# Reading a minibinder interface on a VRR-NUC protein

The target is a VRR-NUC domain-containing protein, and the sequence used here may represent just one domain of it.

Target sequence: MTEKQLQRKVIKYLKSLPNTWFFKVWGGGYQRAGIPDLICCINGIFIAIELKGDNGKPTELQKMNIKNINDAGGIGVILYPKGFKEFKKLVGEVKRCNIPTAGWSVLKNASFSSILDTSKD

The binder is a helical miniprotein of 69 residues.

Starting sequence: DEDRLIAAAQKLFVRFFEAQGKGKASEVTERDVDALEELVRRFPPGPNRRGGEAFVRHMRALVRRFRRQ

Modelled complex:
């Protein structure tokens, strides 16, 4: 699956959700700054998503930006096609829980590492 | 005006991470976040306002985190 195919799939999923606000971050020269591809705000929680196709690898700058988002209390993810089911679980938990900062500690576990772990190749 | 909200939110987000990558994250301040918050407050209750408020809250947290260091 290409990055663009994943983007369409993720956007279709997000559009299906009630009370969800999201947008694409425009590319151009800003992609060199490692800026995540999608921003969404769900249940008062900020989520930034770096999308990768099956063979994509995140840059060090992309990883640093995602880390800084997580450190500031949001949710930063690097999302591969294999991680889409786990991403839907994450969103379901965000919609069910009203825990703006504690929930992110939970998401650093296997689900999160699965999404992030696909970046090492 | 949803498009204007998104454009303003994107501009602030991009400016912050560009500045951070250059070691100059302090160039984006809480005044910049406040300007976006003013725009968000013009929306009636609903997804745009709730989404904008969550975005503003996180951007403020980012700005404050890097200013304290």
């Amino acid at each position: 699956m290409t990055e663009k195919q994943l983007q369409r799939k993720v956007i279709k999923y997000l559009k299906s959700l009630p009370n969800t606000w999201f947008f694409k971050v425009w590319g151009g020269g800003y992609q060199r700054a490692g800026i995540p591809d999608l921003i969404c705000c769900i249940n008062g929680i900020f989520i930034a998503i770096e999308l990768k196709g099956d063979n994509g690898k995140p840059t060090e700058l992309q990883k640093m930006n995602i880390k800084n988002i997580n450190d500031a209390g949001g949710i930063g993810v690097i999302l591969y096609p294999k991680g889409f089911k786990e991403f839907k679980k994450l969103v379901g938990e965000v919609k069910r829980c009203n825990i703006p900062t504690a929930g992110w500690s939970v998401l650093k576990n296997a689900s999160f590492s699965s999404i992030l772990d696909t970046s090492k190749d | 005006d949803e498009d204007r909200l998104i454009a303003a939110a994107q501009k602030l987000f991009v400016r912050f991470f560009e500045a951070q990558g250059k070691g100059k994250a302090s160039e984006v301040t809480e005044r910049d976040v406040d300007a976006l918050e003013e725009l968000v407050r013009r929306f009636p209750p609903g997804p745009n306002r709730r989404g904008g408020e969550a975005f503003v809250r996180h951007m403020r947290a980012l700005v404050r985190r890097f200013r304290r260091q």

The site on the target is largely hydrophobic. Its strands present W21, F23, I39 and F46, loops add V25, W26, I35 and P36, and a helix along one side mixes nonpolar I69 and A72 with polar N65, N68 and D71. The binder covers this surface with helices 1 and 3.

All structures and binding effects described here are computed, and none comes from an experiment. Each candidate makes substitutions in the binder and is compared with the parent, the best design up to that point.

## 1. Candidate F13→V

With F13→V, predicted affinity is essentially unchanged. In the parent, this helix 1 phenylalanine reaches target I35, P36, I39 and F46, whereas the shorter valine makes no lasting contact. The contacts do not explain why that loss costs so little. The starting design remains the parent.

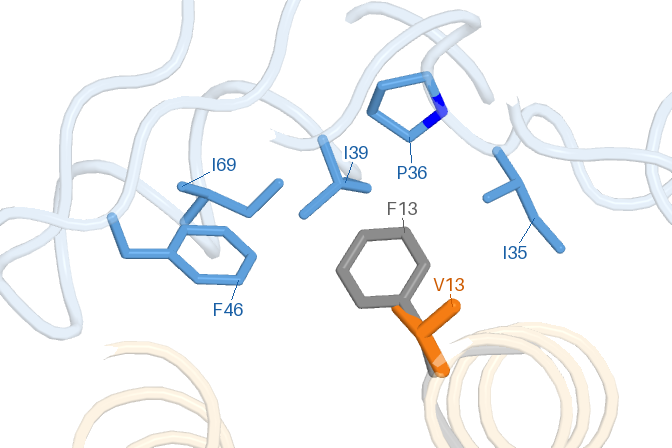
F13→V near target I35, P36, I39 and F46, with the old side chain gray, the new one orange and target residues blue, as in all close-ups. The close-ups each come from a single predicted structure, whose polar contacts are dashed; only those that persist from model to model count as bonds in the text.

## 2. Candidate Q10→I, Q20→L

The pair Q10→I and Q20→L is predicted to bind far worse. Binder Q10 lies against target V25 and W26 and hydrogen-bonds to the W26 backbone, which an isoleucine side chain cannot do. Binder Q20 only grazes target M64, N65 and N68.

With both helix 1 amides replaced, the binder sits differently: I10 meets target W104, and L20 meets target E86, F87 and L90. The added hydrophobic surface may favor a competing patch. Neither substitution is kept.

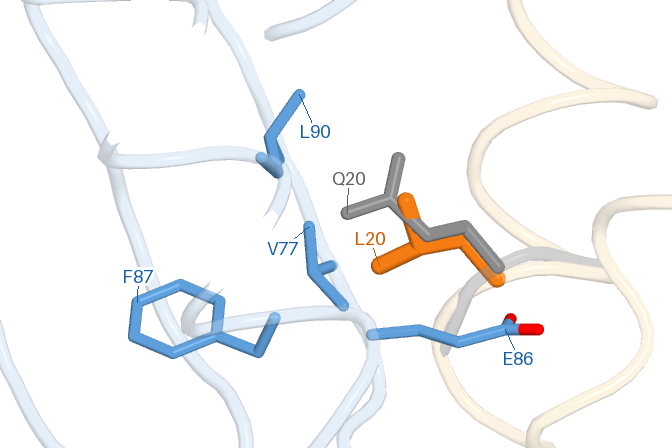
Q20→L near target E86, F87 and L90, with the old binder laid onto the new pose.

## 3. Candidate F17→W, A54→M

Predicted affinity falls steeply with F17→W and A54→M. On helix 1, the larger ring keeps target N65 and I69 but trades I35 for N68. On helix 3, methionine touches the same target C41 and G44 as alanine. Binder F13 gains target V25, while binder H58 loses target I69. Extra bulk may shift the helices, though this pair alone cannot show which side chain is responsible. The parent stays.

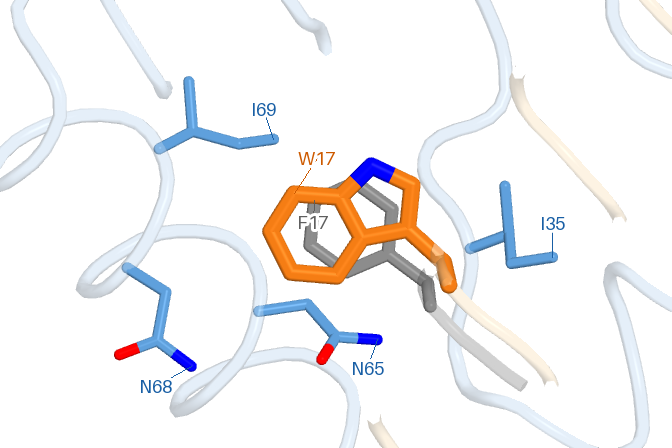
F17→W beside target I35, N65, N68 and I69.

## 4. Candidate E18→F, H58→Y

Combining E18→F with H58→Y makes the modelled interface deteriorate. Binder E18 hardly reaches target A33, while F18 rests against target Y30 and A33. Binder Y58 retains the histidine's contacts with target F46, I69, A72 and G74, adding G73 and a hydrogen bond to the I69 backbone. These gains leave the outcome unexplained: a more extensive interface need not be a more favorable one. The pair is dropped.

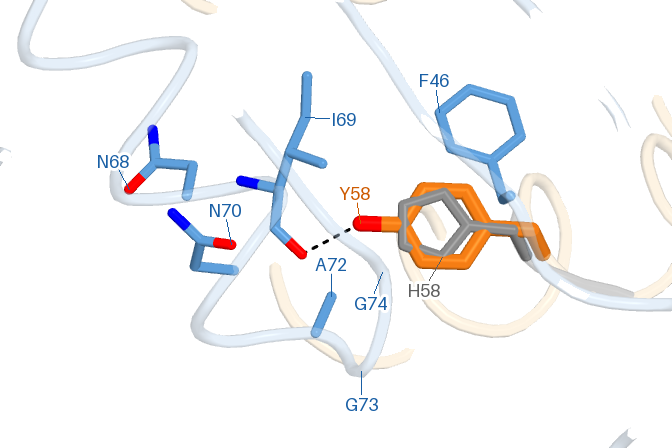
H58→Y among target F46, I69, A72, G73 and G74.

## 5. Candidate A9→Y, F17→Y

A binder carrying A9→Y and F17→Y is predicted to bind much worse. Position 9, on helix 1, still touches target F23, and Y17 keeps target I35 and N65 but loses I69. Other contacts disappear too: binder Q10 no longer nestles against target W26, binder F13 leaves target P36, and binder R65 leaves target A72. Such scattered losses suggest that the added bulk props the binder away from the surface. The parent is unchanged.

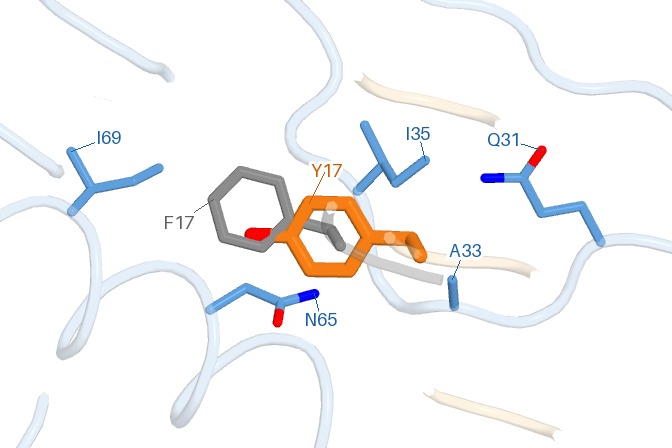
F17→Y with target I35, N65 and I69 nearby.

## 6. Candidate Q10→N

Predicted affinity rises with Q10→N alone. Asparagine keeps the amide group and the hydrogen bond to the target W26 backbone, but is one methylene shorter and touches target F23 in place of V25. Its neighbors also gain: binder I6 and A7 now reach target W26, and binder F13 reaches target V25.

A reasonable inference is that making the same bond with a shorter side chain lets helix 1 settle closer. This candidate becomes the parent.

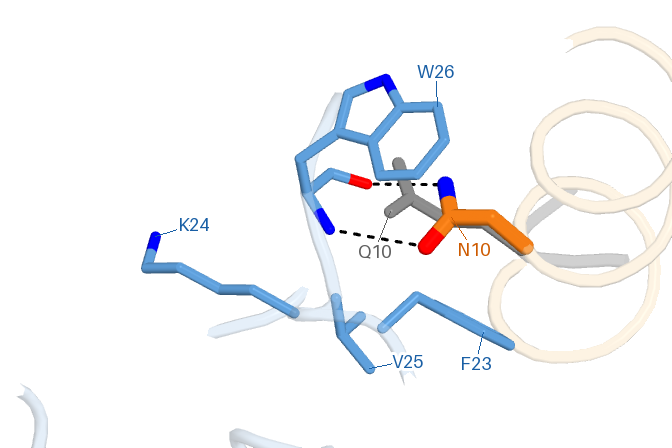
Q10→N alongside target F23, K24, V25 and W26.

## 7. Candidate G52→V

The modelled interface deteriorates with G52→V. Glycine at this helix 3 position scarcely meets target W21. Valine does contact the ring, and binder N48 now leans on it too, but binder L5 loses its hold there. A β-branched side chain may be too wide for the space, and it is also a mediocre helix former. Valine is not retained.

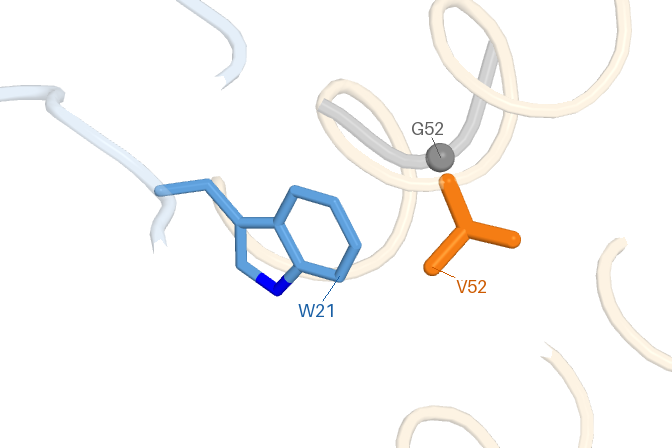
G52→V next to target W21.

## 8. Candidate A9→Q, V14→Y

Together, A9→Q and V14→Y bring a large fall in predicted affinity. In the parent, A9 faces target F23 and V14 lies against target Y30 and I35. The candidate has no reliable placement on the target, so its contacts cannot be read. Replacing compact nonpolar side chains with larger, more polar ones plausibly spoils the fit of helix 1. Both are discarded.

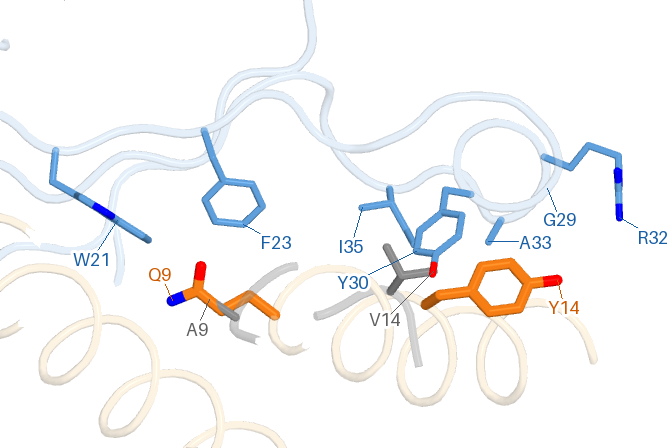
V14→Y and A9→Q with target W21, F23, Y30 and I35.

## 9. Candidate I6→V, A9→F

The combination of I6→V and A9→F is predicted to bind far worse. Binder V6 still touches target W21, F23 and W26, F9 still touches target F23, and binder E2 gains a hydrogen bond to target W21. The contacts offer no explanation. Every enlargement of A9 so far has accompanied a large loss, however, which suggests limited room there even for a hydrophobic ring. The parent stands.

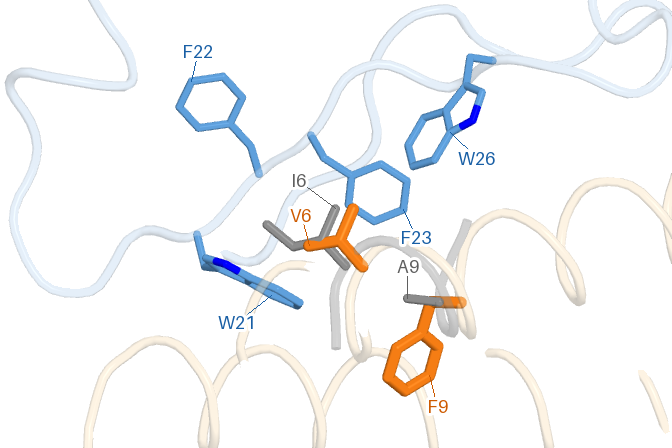
I6→V and A9→F near target W21, F23 and W26.

## 10. Candidate F17→W, N48→A

Predicted affinity holds steady with F17→W and N48→A. This time tryptophan keeps target I35, N65 and I69 while adding N68. Alanine, near the start of helix 3, gives up the hydrogen bond to target W21.

Tryptophan can thus be accommodated at position 17. That casts suspicion on A54→M in candidate 3, although the parents differ. Neither substitution is carried forward.

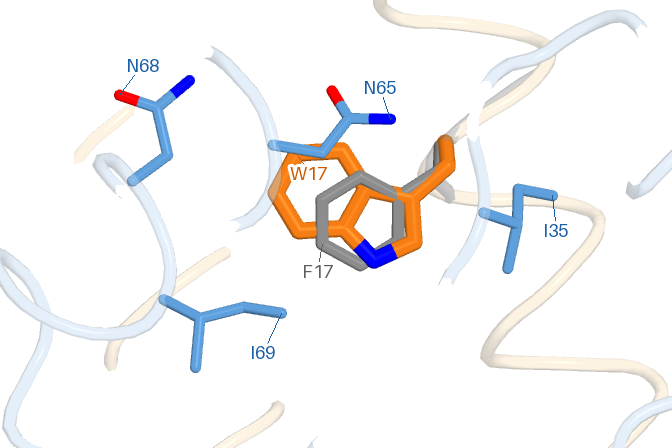
F17→W shown with target I35, N65, N68 and I69.

## 11. Candidate F17→H, A61→R

With F17→H and A61→R, the modelled interface improves. Histidine stays against target I35 and N65 but releases I69. On helix 3, arginine lies against target A72, which alanine only brushed. Binder H58 loses a hydrogen bond to the target G74 backbone.

A small polar ring may suit the boundary between nonpolar and polar surface, and arginine's long chain offers reach. Either could account for the gain, and both pass into the new parent.

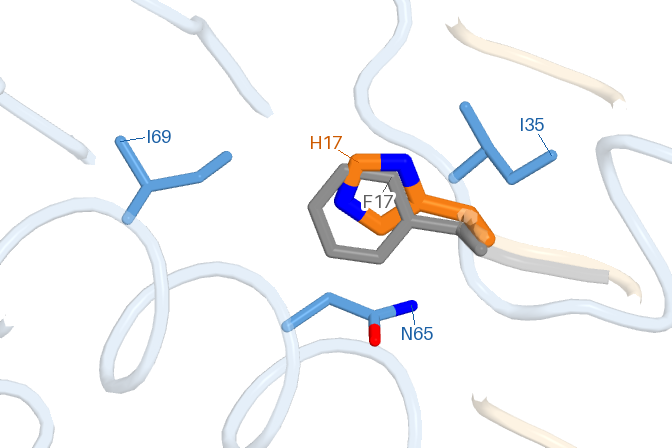
F17→H beside target I35, N65 and I69.

## 12. Candidate F55→V, R57→G

Predicted affinity falls sharply after F55→V and R57→G. In the parent, F55 spans target W21, F23, I39 and F46, and R57 hydrogen-bonds to the target G44 backbone. No dependable pose emerges for the candidate. Valine probably leaves the hydrophobic center underfilled, while glycine removes the bonding side chain and may loosen helix 3. These effects cannot be separated, and the parent is kept.

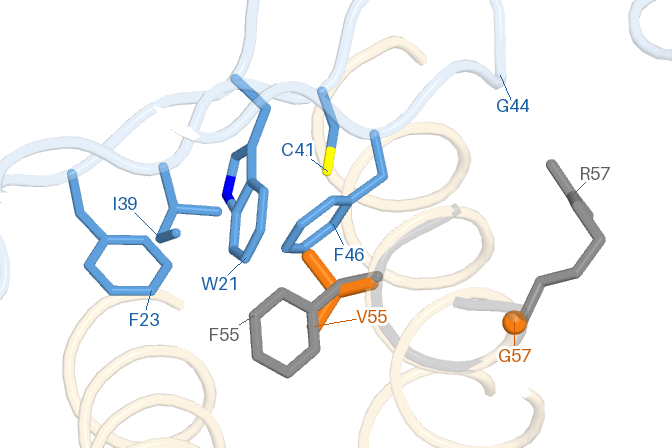
F55→V and R57→G laid onto the earlier design's pose, near target W21, F23, I39, G44 and F46.

## 13. Candidate N48→S

N48→S is predicted to bind about as well as the parent. Serine loses the hydrogen bond to target W21 and hardly meets the ring, while binder R65 gains a bond to the target D71 backbone. Read with candidate 10, this suggests that the bond from N48 is dispensable, perhaps because water can replace it. The parent keeps asparagine.

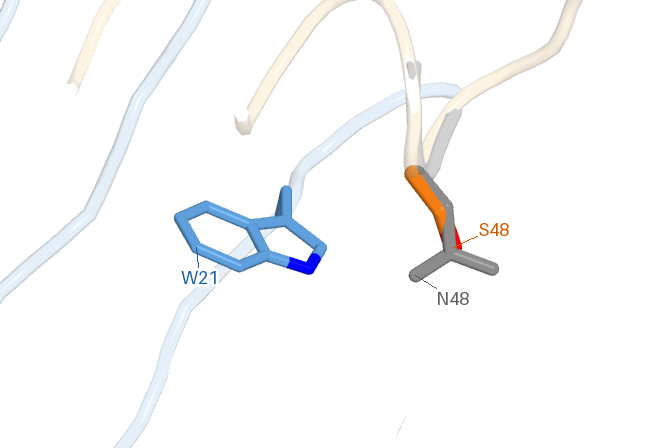
N48→S next to target W21.

## 14. Candidate A9→Q, R50→A

The modelled interface deteriorates severely with A9→Q and R50→A. The parent sets A9 against target F23 and hydrogen-bonds to target N19 through R50 on helix 3. The candidate cannot be placed with confidence. Alanine cannot make that side-chain bond, but glutamine at position 9 has now given the same result with different partners, making crowding against target F23 the simpler inference. The pair is set aside.

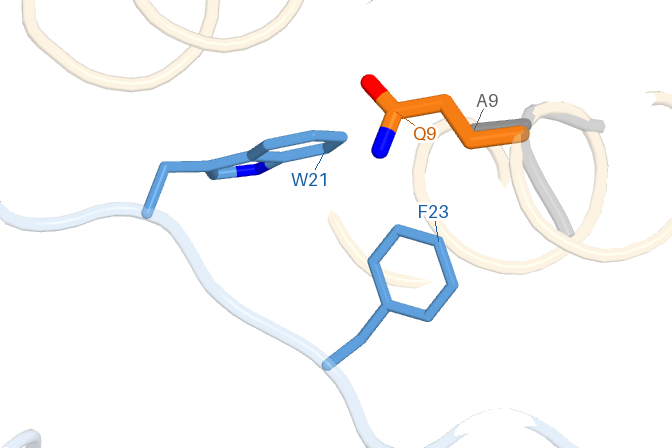
A9→Q laid onto the earlier design's pose, beside target W21 and F23.

## 15. Candidate H17→Y, R65→L

Introducing H17→Y and R65→L gives a design predicted to bind worse. Tyrosine touches target I35 and N65, as histidine does. Near the end of helix 3, leucine still meets target D71 but loses both the salt bridge to it and the contact with target A72. A hydrocarbon is a poor partner for a carboxylate, which may explain the decline, though tyrosine could contribute. The parent remains.

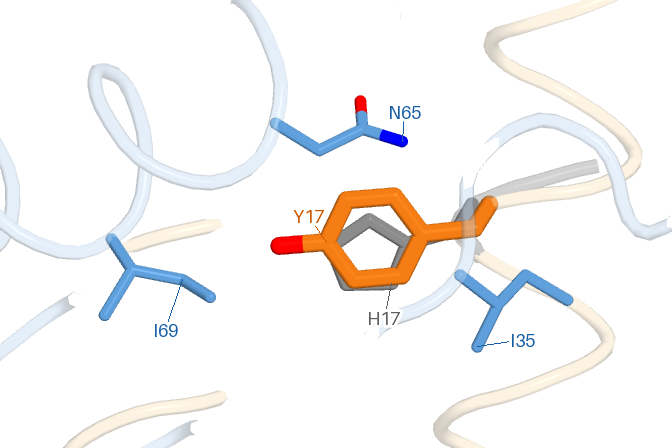
H17→Y near target I35, N65 and I69.

## 16. Candidate G52→A, L62→M

G52→A with L62→M raises predicted affinity. Alanine reaches target W21 and, unlike valine, leaves binder L5 in contact with it. Flexible methionine, farther along helix 3, extends from target A72 to N68 and I69.

The polar contacts also rearrange. Binder H17 gains a hydrogen bond to target N65 and touches I69, while binder Q20 loses its bond to target N65 and settles against N68. Binder N48 and R50 lose their bonds to target W21 and N19, respectively. Closer packing may outweigh these losses, but neither substitution is tested alone. This candidate becomes the parent.

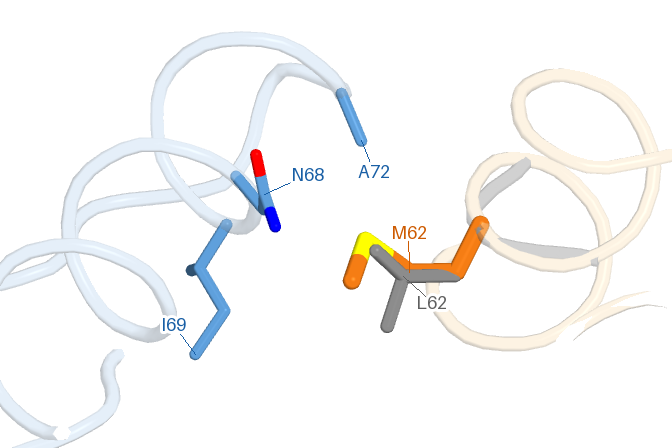
L62→M alongside target N68, I69 and A72.

## 17. Candidate R65→F, F66→T

Predicted affinity falls with R65→F and F66→T. Phenylalanine at position 65 keeps target D71 but loses A72, and threonine has no persistent contact where F66 covered target N68. The end of helix 3 appears to give up both surface coverage and a positive charge near an acidic residue. Neither change is adopted.

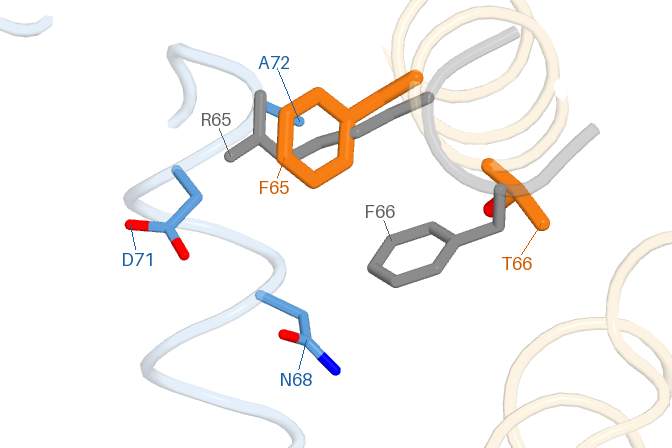
R65→F and F66→T opposite target N68, D71 and A72.

## 18. Candidate F13→I, F66→I

A design with F13→I and F66→I is predicted to bind much worse. The parent's F13 contacts target V25, I35, P36, I39 and F46, and its F66 contacts target N68. Without these rings, the binder's position is uncertain.

It is tempting to blame position 13, but valine there was neutral in candidate 1. The loss may come from position 66, from the combination, or from a greater reliance on F13 in this parent, which is retained.

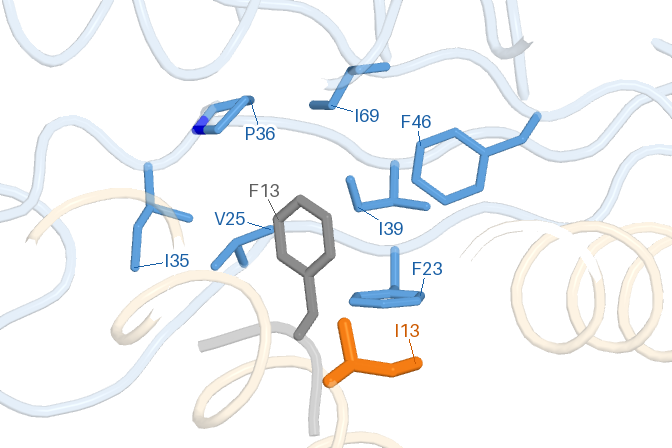
F13→I laid onto the earlier design's pose, among target V25, I35, P36, I39 and F46.

## 19. Candidate N10→D, A52→G

With N10→D and A52→G, the modelled interface deteriorates greatly, and no trustworthy pose remains. In the parent, N10 touches target F23 and W26 and bonds to the W26 backbone, while A52 touches target W21. Earlier parents had glycine at position 52, so aspartate is the likelier cause. It resembles asparagine in shape but lacks the amide hydrogen-bond donor and would bring a charge against aromatic surface. The parent stays.

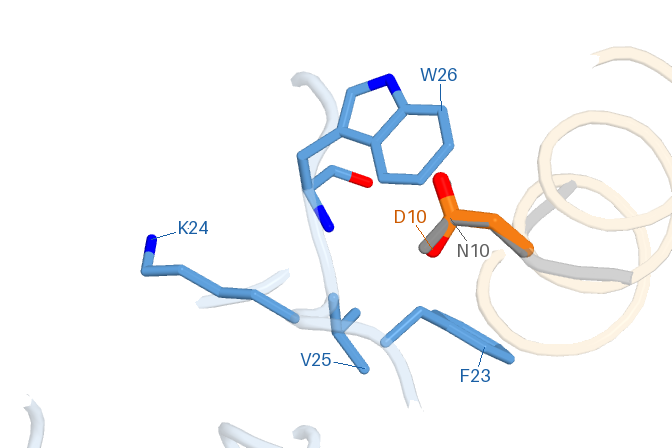
N10→D laid onto the earlier design's pose, beside target F23, V25 and W26.

## The resulting design

The best design overall is candidate 16, which is predicted to bind far better than the starting design. It carries Q10→N, F17→H, G52→A, A61→R and L62→M.

Final sequence: DEDRLIAAANKLFVRFHEAQGKGKASEVTERDVDALEELVRRFPPGPNRRGAEAFVRHMRRMVRRFRRQ

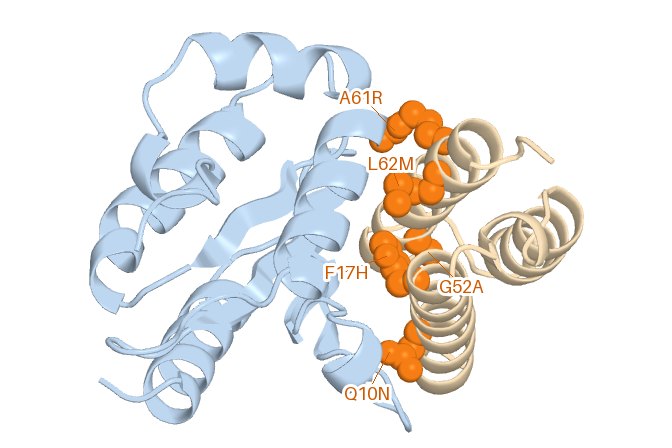
The whole final complex, with the target pale blue, the binder pale orange and side chains that differ from the start as orange spheres.

## What this target wants from a binder

On helix 1, the predictions favor a close fit: alanine at position 9 against target F23, and a short neutral amide at position 10 bonding to the target W26 backbone. Q10→N is the only gain traced to a single substitution. Histidine at position 17 appears to suit the border between target I35 and N65, although phenylalanine and tryptophan can also fit.

Binder F13 and F55 cover the hydrophobic center around target I39 and F46. Keeping both aromatic is the cautious reading, though the starting design tolerates valine at position 13. Along helix 3, the favored design has alanines at 52 and 54, histidine at 58, methionine at 62 and phenylalanine at 66, with arginines at 61 and 65 near target A72 and D71. The hydrogen bond from position 48 seems optional.

The predictions disfavor valine at position 52. On the less direct evidence of paired substitutions, they also disfavor bulk at 9 or 54, a hydrophobic or acidic residue at 10, a hydrophobic replacement at 65, and loss of the ring at 55 or 66.